Researcher: The target is restriction endonuclease R XbaI from Salipiger mucosus: MAFAALGVSAEDATNIDLHQSISRLVYRHTGTMMEEVARHCLQRAFPGAGRALIPNTVGDSPKKFEIDCLVEDTDAIEIKWRDATTDGDHVRKEAQRVEATRDAGYTPVRLMFFEPKRPSAIRIQKNLAAHYRGVGGSYHKGDDAFRFIREQTGIDLRTILQEQPTVH

The starting nanobody, numbered sequentially, is: EVQLAESGGGLVEPGGSLRLSCAASGRTSSIYFMGWGRQAPGKQRELVATIYNDGTIRYVDSVKGRFTISRDNAKNTVYLQMNSLKPEDTAVYYCNALEIIDPDLKELSWGQGTQVTVSS

Here is the predicted structure of the unmutated complex.
């Protein structure tokens, strides 16, 4: 906070660090807010939709998985606005979540409202998509995620977001 | 947390009947629905029948007209009357309950299961 005072542009390195910190904070908040926006769209079409906890039938940690949005007690939807799955522990837990979701009797669905850019993220997401499809679920990225929302809810989320004032 | 205890499974001949019971205990005031799922050998678990707090009932198509779910609210118990049983109904039957913990959060619980075997 002290080095965030007005006029903190005296040092290039200091200015770069401050801008990166602000950008990371805005990016993190935007991602969290966008998950809630996507859930809201689903809830408008399906009022009973919402977060749900399911047992972890695959391992002991965690004891339960949280589903970002369960729709009609059928589709268990994971909502992502940026790629957070880049290390082995997260990859393993996502695979366990997919299996636990099917064990609970739900159809796993993953919505990625972006296209992964880094090679490691692309490979991880390809494997994850194959896992979703292999258990009868679905995986939607980029334009396909926005299309999924439009097809399920009638809401054109992409256009709504383009009309909002945003930090860019 | 909700605890679920199933009973009533067994061995029955094709065309026969069984009645499953599931008693809920613990924190039952937030239960939104109770119901039954089943898992046959080598298959994924599927939902079979659900009864919601408002009395709405849903069945999977393969059991419509043969299975009946009912509830005794005083005992926090649901029943599954299974008539005209077929070998394809052979499975472990699990009771389930969905709690609404807050407006946007639900929690699904399952019982330990009871075996139903339809065989001559």
């Amino acid at each position: 906070m002290a080095f965030a005072a007005l006029g903190v542009s005296a040092e290039d390195a200091t200015n770069i660090d401050l801008h990166q910190s602000i950008s990371r904070l805005v990016y993190r908040h935007t991602g969290t807010m966008m998950e809630e926006v996507a859930r809201h769209c689903l809830q408008r079409a399906f009022p009973g939709a919402g977060r749900a906890l399911i047992p972890n039938t695959v391992g002991d940690s965690p004891k339960k998985f949280e589903i970002d949005c369960l729709v009609e007690d059928t589709d268990a939807i994971e909502i992502k606005w940026r790629d957070a799955t880049t290390d082995g522990d997260h990859v393993r837990k996502e695979a366990q979540r997919v299996e636990a979701t099917r064990d609970a009797g739900y159809t796993p669905v993953r919505l990625m409202f972006f296209e992964p850019k880094r090679p490691s993220a692309i490979r991880i997401q390809k494997n994850l998509a194959a896992h979703y499809r292999g258990v009868g679920g679905s995986y939607h990225k980029g334009d396909d995620a926005f299309r999924f929302i439009r097809e399920q809810t009638g809401i054109d989320l992409r256009t709504i977001l383009q009309e909002q004032p945003t930090v860019h | 947390e909700v605890q679920l205890a199933e009973s009533g499974g067994g061995l029955v001949e094709p065309g026969g009947s069984l009645r499953l019971s599931c008693a809920a205990s613990g924190r039952t005031s937030s239960i939104y629905f109770m119901g039954w799922g089943r898992q046959a050998p080598g298959k994924q678990r599927e939902l079979v029948a659900t009864i919601y707090n408002d009395g709405t009932i849903r069945y999977v198509d393969s059991v419509k007209g043969r299975f009946t779910i009912s509830r005794d609210n005083a005992k926090n118990t649901v029943y599954l009357q299974m008539n005209s049983l077929k070998p394809e109904d052979t499975a472990v039957y699990y009771c389930n309950a969905l709690e609404i913990i807050d407006p946007d959060l639900k929690e699904l619980s399952w019982g330990q299961g009871t075996q139903v075997t339809v065989s001559s």

Modeller: All structures and binding effects here come from computational prediction, not laboratory measurement.

Researcher: Would proline in place of the binder's Leu105, in CDR3, be a gain or a loss for binding?

Modeller: A predicted loss. Leu105 rests against target Arg51 and Leu53, and the variant has no reliable placement. Proline may distort the backbone where neighbouring binder Lys106 pairs with that target strand.

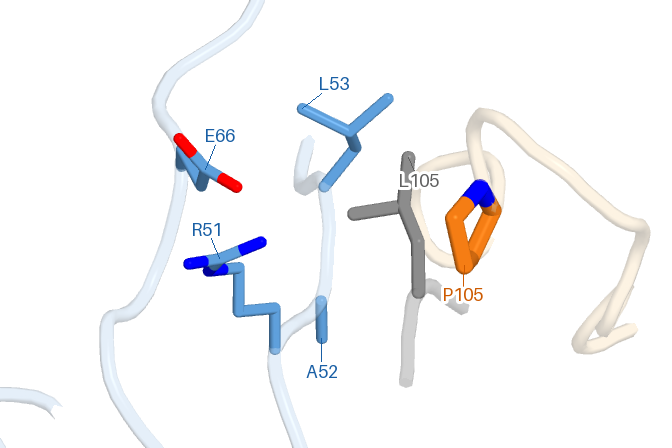
Proline (orange) in place of Leu105 (gray), overlaid on the earlier pose, with target Arg51, Ala52, Leu53 and Glu66 (blue). Throughout, dashed lines are the polar contacts of just the one model drawn; the text follows the consensus of the predictions, so the two can differ.

Researcher: Does isoleucine in place of Tyr52, in CDR2, give better affinity than our reference, the best design so far?

Modeller: No, much poorer predicted affinity. Tyr52 hydrogen-bonds to target Asp73, and with isoleucine no convincing complex emerges. Isoleucine's side chain cannot make that bond, though this may be only part of the explanation.

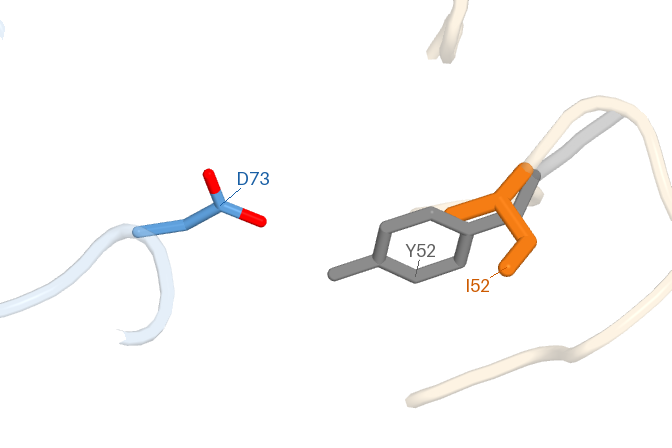
Isoleucine in place of Tyr52, overlaid on the earlier pose, with target Asp73.

Researcher: Is isoleucine in place of Arg58, also in CDR2, predicted to be an improvement?

Modeller: No, a step backward. The binder's placement becomes uncertain, yet Arg58 has no consistent target contact in the reference, so the contacts don't explain why.

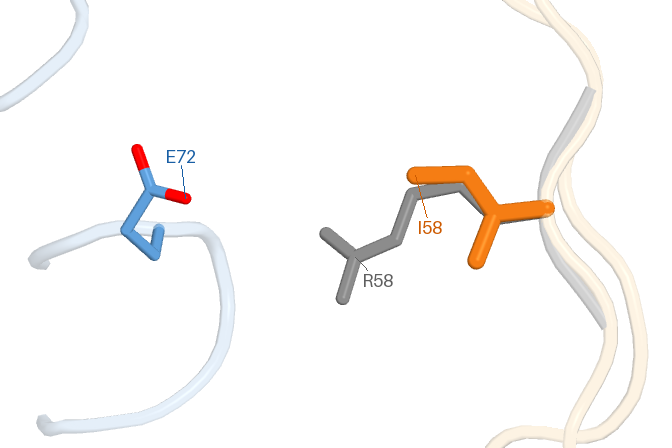
Isoleucine in place of Arg58, overlaid on the earlier pose, with target Glu72.

Researcher: With valine in place of Tyr52 and threonine in place of Ile57 in CDR2, plus glutamate in place of Asp102 in CDR3, does the binder become less sticky?

Modeller: No, it is predicted to be stickier, and this becomes the reference. Valine gives up the bond to target Asp73, position 57 has no regular partner either way, and Glu102 gains a salt bridge to target Arg51. Glutamate's longer reach may help, but no mutation can be credited alone.

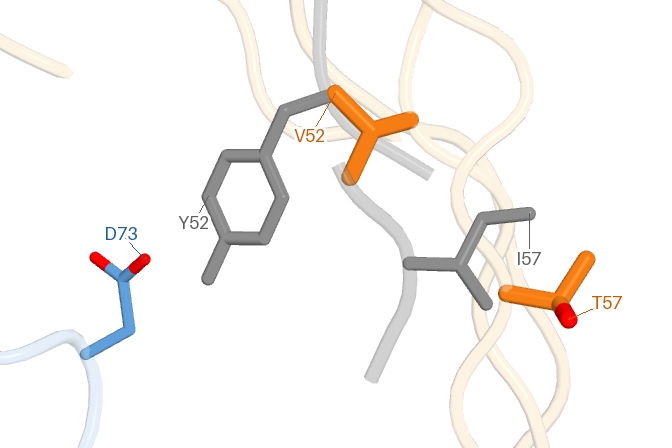
Valine in place of Tyr52 and threonine in place of Ile57, with target Asp73.

Researcher: Is binding impaired by tryptophan in place of the binder's Glu99, in CDR3?

Modeller: Not at all; predicted binding is greatly enhanced, and Trp99 joins the reference. Neither residue consistently touches the target, so contacts offer no explanation. Removing a charge or adding a large ring might favor a useful loop shape.

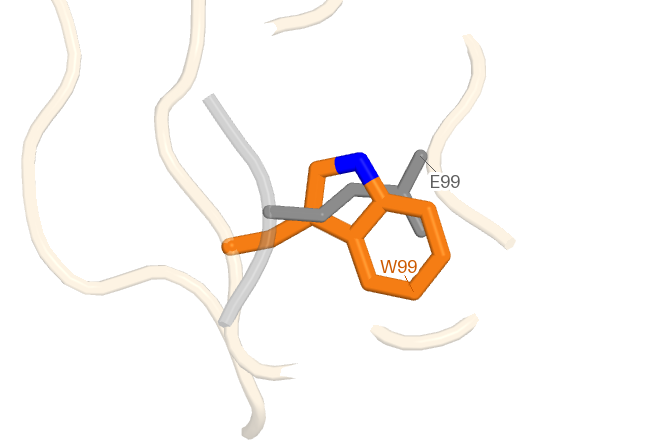
Tryptophan in place of binder Glu99, with no target residue near enough to show.

Researcher: Does binding survive asparagine in place of Arg58 intact?

Modeller: No, it is predicted to weaken. In the current reference, Arg58 forms a salt bridge with target Asp73, which the shorter, neutral asparagine cannot replace. Binder Leu98 and Leu105 also lose packing against target Leu70 and Leu53, respectively. New bonds, including a bridge from binder Lys106 to Asp73, apparently don't compensate.

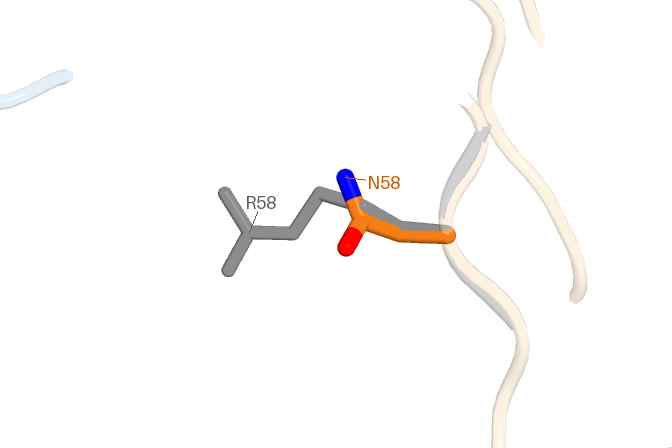
Asparagine in place of Arg58, with the old binder overlaid on the new pose and no target residue near enough to show.

Researcher: Would tryptophan in place of Leu105 be a gain or a loss?

Modeller: A computed loss. Tryptophan keeps leucine's contacts with target Arg51, Ala52 and Leu53 and adds Glu66. Other contacts appear too, but binder Leu108 parts from target Tyr106, and binder Trp110 from target Ala104. The bulky ring may shift the loop at the expense of that packing.

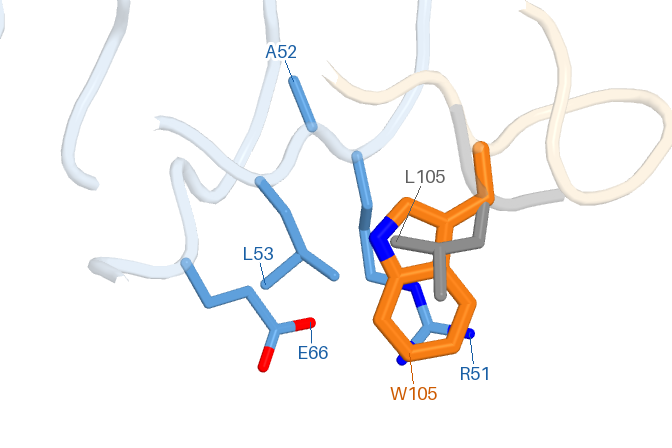
Tryptophan in place of Leu105, with target Arg51, Ala52, Leu53 and Glu66.

Researcher: Does tyrosine in place of Leu98, in CDR3, give better affinity than the reference has?

Modeller: No, far poorer modelled affinity. Both residues touch target Leu70, but binder Phe33 and Arg58 lose their hold on target Asp73, and binder Trp110 leaves target Ala104. Tyrosine may be too large to let the surrounding surfaces meet.

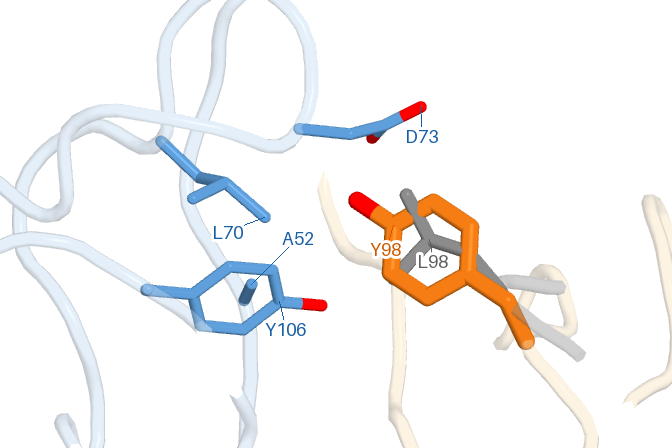
Tyrosine in place of Leu98, with target Ala52, Leu70, Asp73 and Tyr106.

Researcher: Is glutamate in place of Leu98 predicted to improve on the reference?

Modeller: No, a large step backward, with no dependable bound arrangement. Leucine offers target Leu70 a nonpolar partner, whereas burying a charge there would probably be costly.

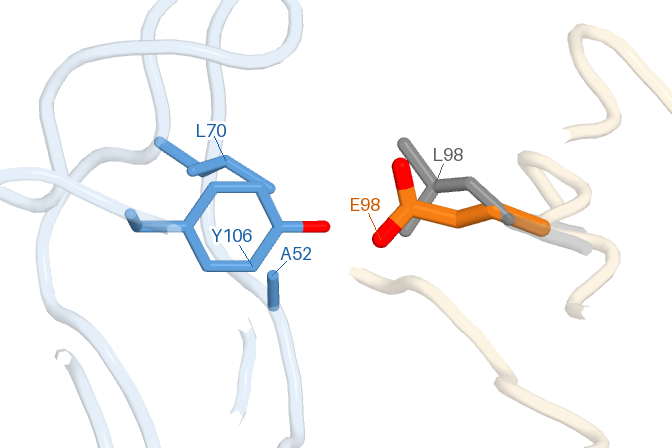
Glutamate in place of Leu98, overlaid on the earlier pose, with target Ala52, Leu70 and Tyr106.

Researcher: With serine in place of Tyr32, in CDR1, does the binder become less sticky?

Modeller: No, about equally sticky in the prediction, so the reference keeps Tyr32. Tyrosine only grazes target Gly48, and serine has no lasting contact. Changes elsewhere may cancel out: for example, binder Arg58 loses its bridge to target Asp73, while framework Gln44 gains a hydrogen bond to target Glu99.

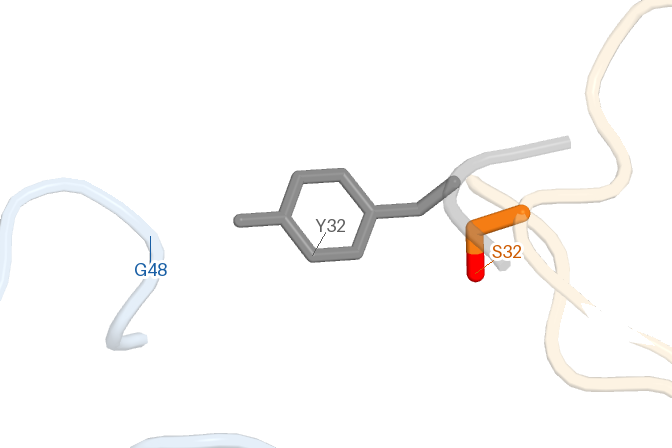
Serine in place of Tyr32, with target Gly48.

Researcher: Is binding impaired by tyrosine in place of Asp104, in CDR3?

Modeller: Yes, predicted binding is impaired. Asp104's salt bridge to target Arg51 gives way to a backbone hydrogen bond with it and packing against target Gln43. Binder Glu102 takes over the bridge, but binder Arg58 loses target Asp73 and binder Leu105 loses target Leu53. Those indirect losses may outweigh the gains.

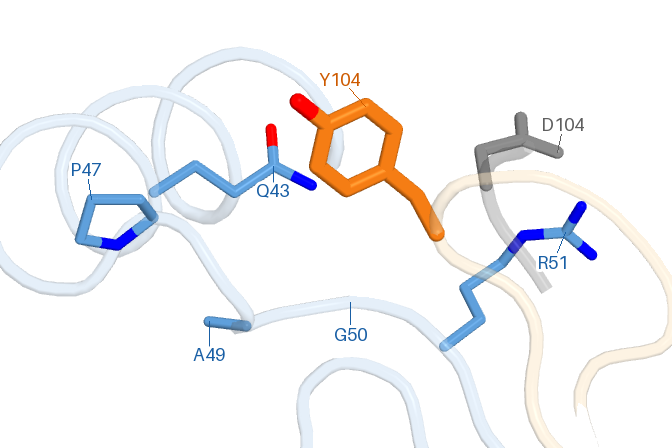
Tyrosine in place of Asp104, with target Gln43, Pro47, Ala49, Gly50 and Arg51.

Researcher: Does binding survive tyrosine in place of Val52 intact?

Modeller: Yes, and it is predicted to improve, making this the reference. Valine has no steady partner, while the restored tyrosine hydrogen-bonds to the backbone of target Asp73, and binder Leu47 and Thr50 settle against that residue too. Tyrosine's reach and hydroxyl seem to suit this loop, suggesting that the earlier triple variant gains despite its valine.

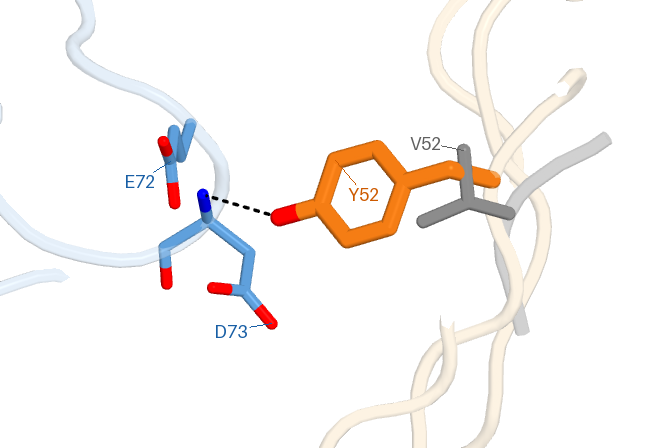
Tyrosine in place of Val52, with target Glu72 and Asp73.

Researcher: Would threonine in place of Tyr32, methionine in place of Leu98 and glutamine in place of Leu105 together be a gain or a loss?

Modeller: A large predicted loss. Thr32 lacks the packing Tyr32 now makes with target Gly48, and Met98 only brushes target Leu70 and Tyr106. Gln105 hydrogen-bonds to target Glu66 but loses Ala52. Despite gains elsewhere, binder Leu47 and Thr50 also lose interactions with target Asp73. Looser packing may be responsible, but the mutations' effects can't be separated.

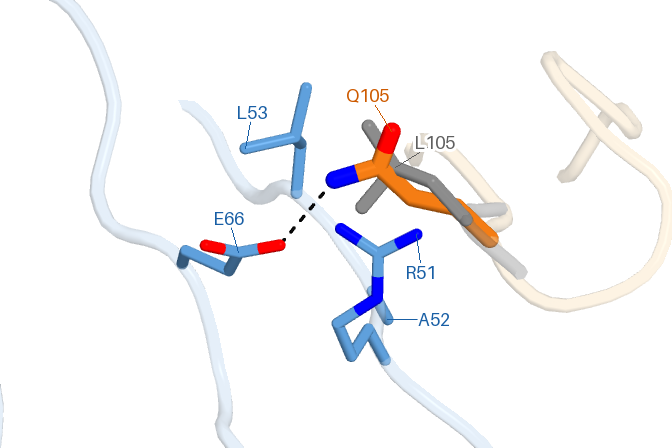
Glutamine in place of Leu105, with target Arg51, Ala52, Leu53 and Glu66.

Researcher: Does histidine in place of Tyr32 give better affinity than the reference has?

Modeller: No, poorer computed affinity. Tyrosine lies against target Gly48, which the smaller histidine hardly reaches. That contact is fuller in this reference than in the one that tolerates serine, which may explain the different outcomes.

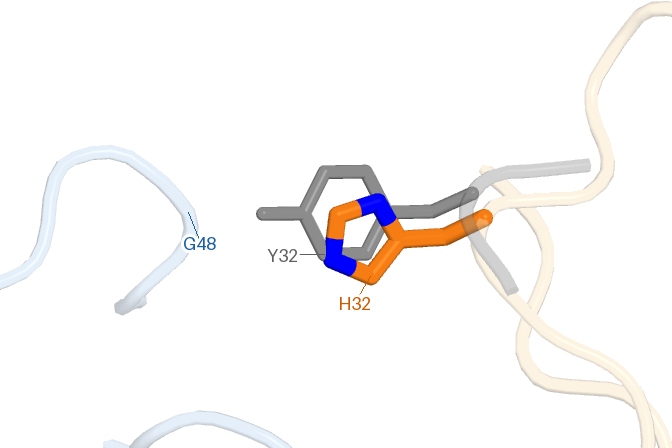
Histidine in place of Tyr32, with target Gly48.

Researcher: Is a variant with isoleucine in place of Phe33 in CDR1, methionine in place of Leu98 and lysine in place of Asp104 predicted to be an improvement?

Modeller: No, a major step backward, and the binder sits differently. Position 33 moves from target Asp73 to Ala104, and position 98 from target Leu70 to Pro55 and Ala104. Where Asp104 only skims target Arg51, Lys104 runs along the target from Gly48 to Leu53. The new arrangement seems a poorer fit, though no single mutation can be blamed.

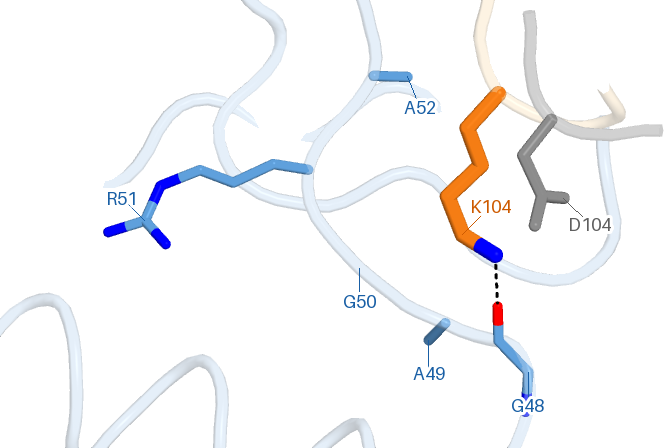
Lysine in place of Asp104, with the old binder overlaid on the new pose, beside target Gly48 through Ala52.

Researcher: Which design is best overall?

Modeller: The one with threonine in place of Ile57, tryptophan in place of Glu99 and glutamate in place of Asp102, predicted to bind far better than the start: EVQLAESGGGLVEPGGSLRLSCAASGRTSSIYFMGWGRQAPGKQRELVATIYNDGTTRYVDSVKGRFTISRDNAKNTVYLQMNSLKPEDTAVYYCNALWIIEPDLKELSWGQGTQVTVSS

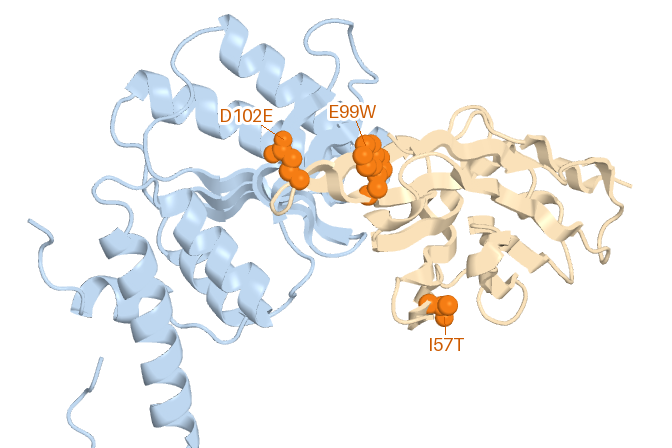
The final complex, with the target pale blue, the binder pale orange and side chains that differ from the start as orange spheres.

Researcher: What does this target want from a binder?

Modeller: The predictions favor a CDR3 whose Lys106 and Leu108 pair backbone to backbone with the target's Arg51 to Leu53 strand. Nonpolar side chains surround that pairing: binder Leu105 on the strand, Leu98 on target Leu70, and Leu108 and Trp110 on target Ala104. Binder Glu107 adds a salt bridge to target Lys64.

At the target's acidic Glu72 and Asp73 loop, they favor a positive charge from binder Arg58, hydrogen bonds from Tyr52 and Thr50, and packing from Phe33 and Leu47. They also favor binder Tyr32 against target Gly48, and tryptophan at binder position 99 despite its lack of steady contact.

They disfavor proline or tryptophan at binder position 105, tyrosine or glutamate at 98, tyrosine at 104, and replacing Tyr52 or Arg58. An added contact is best judged by what the rest of the interface gives up for it.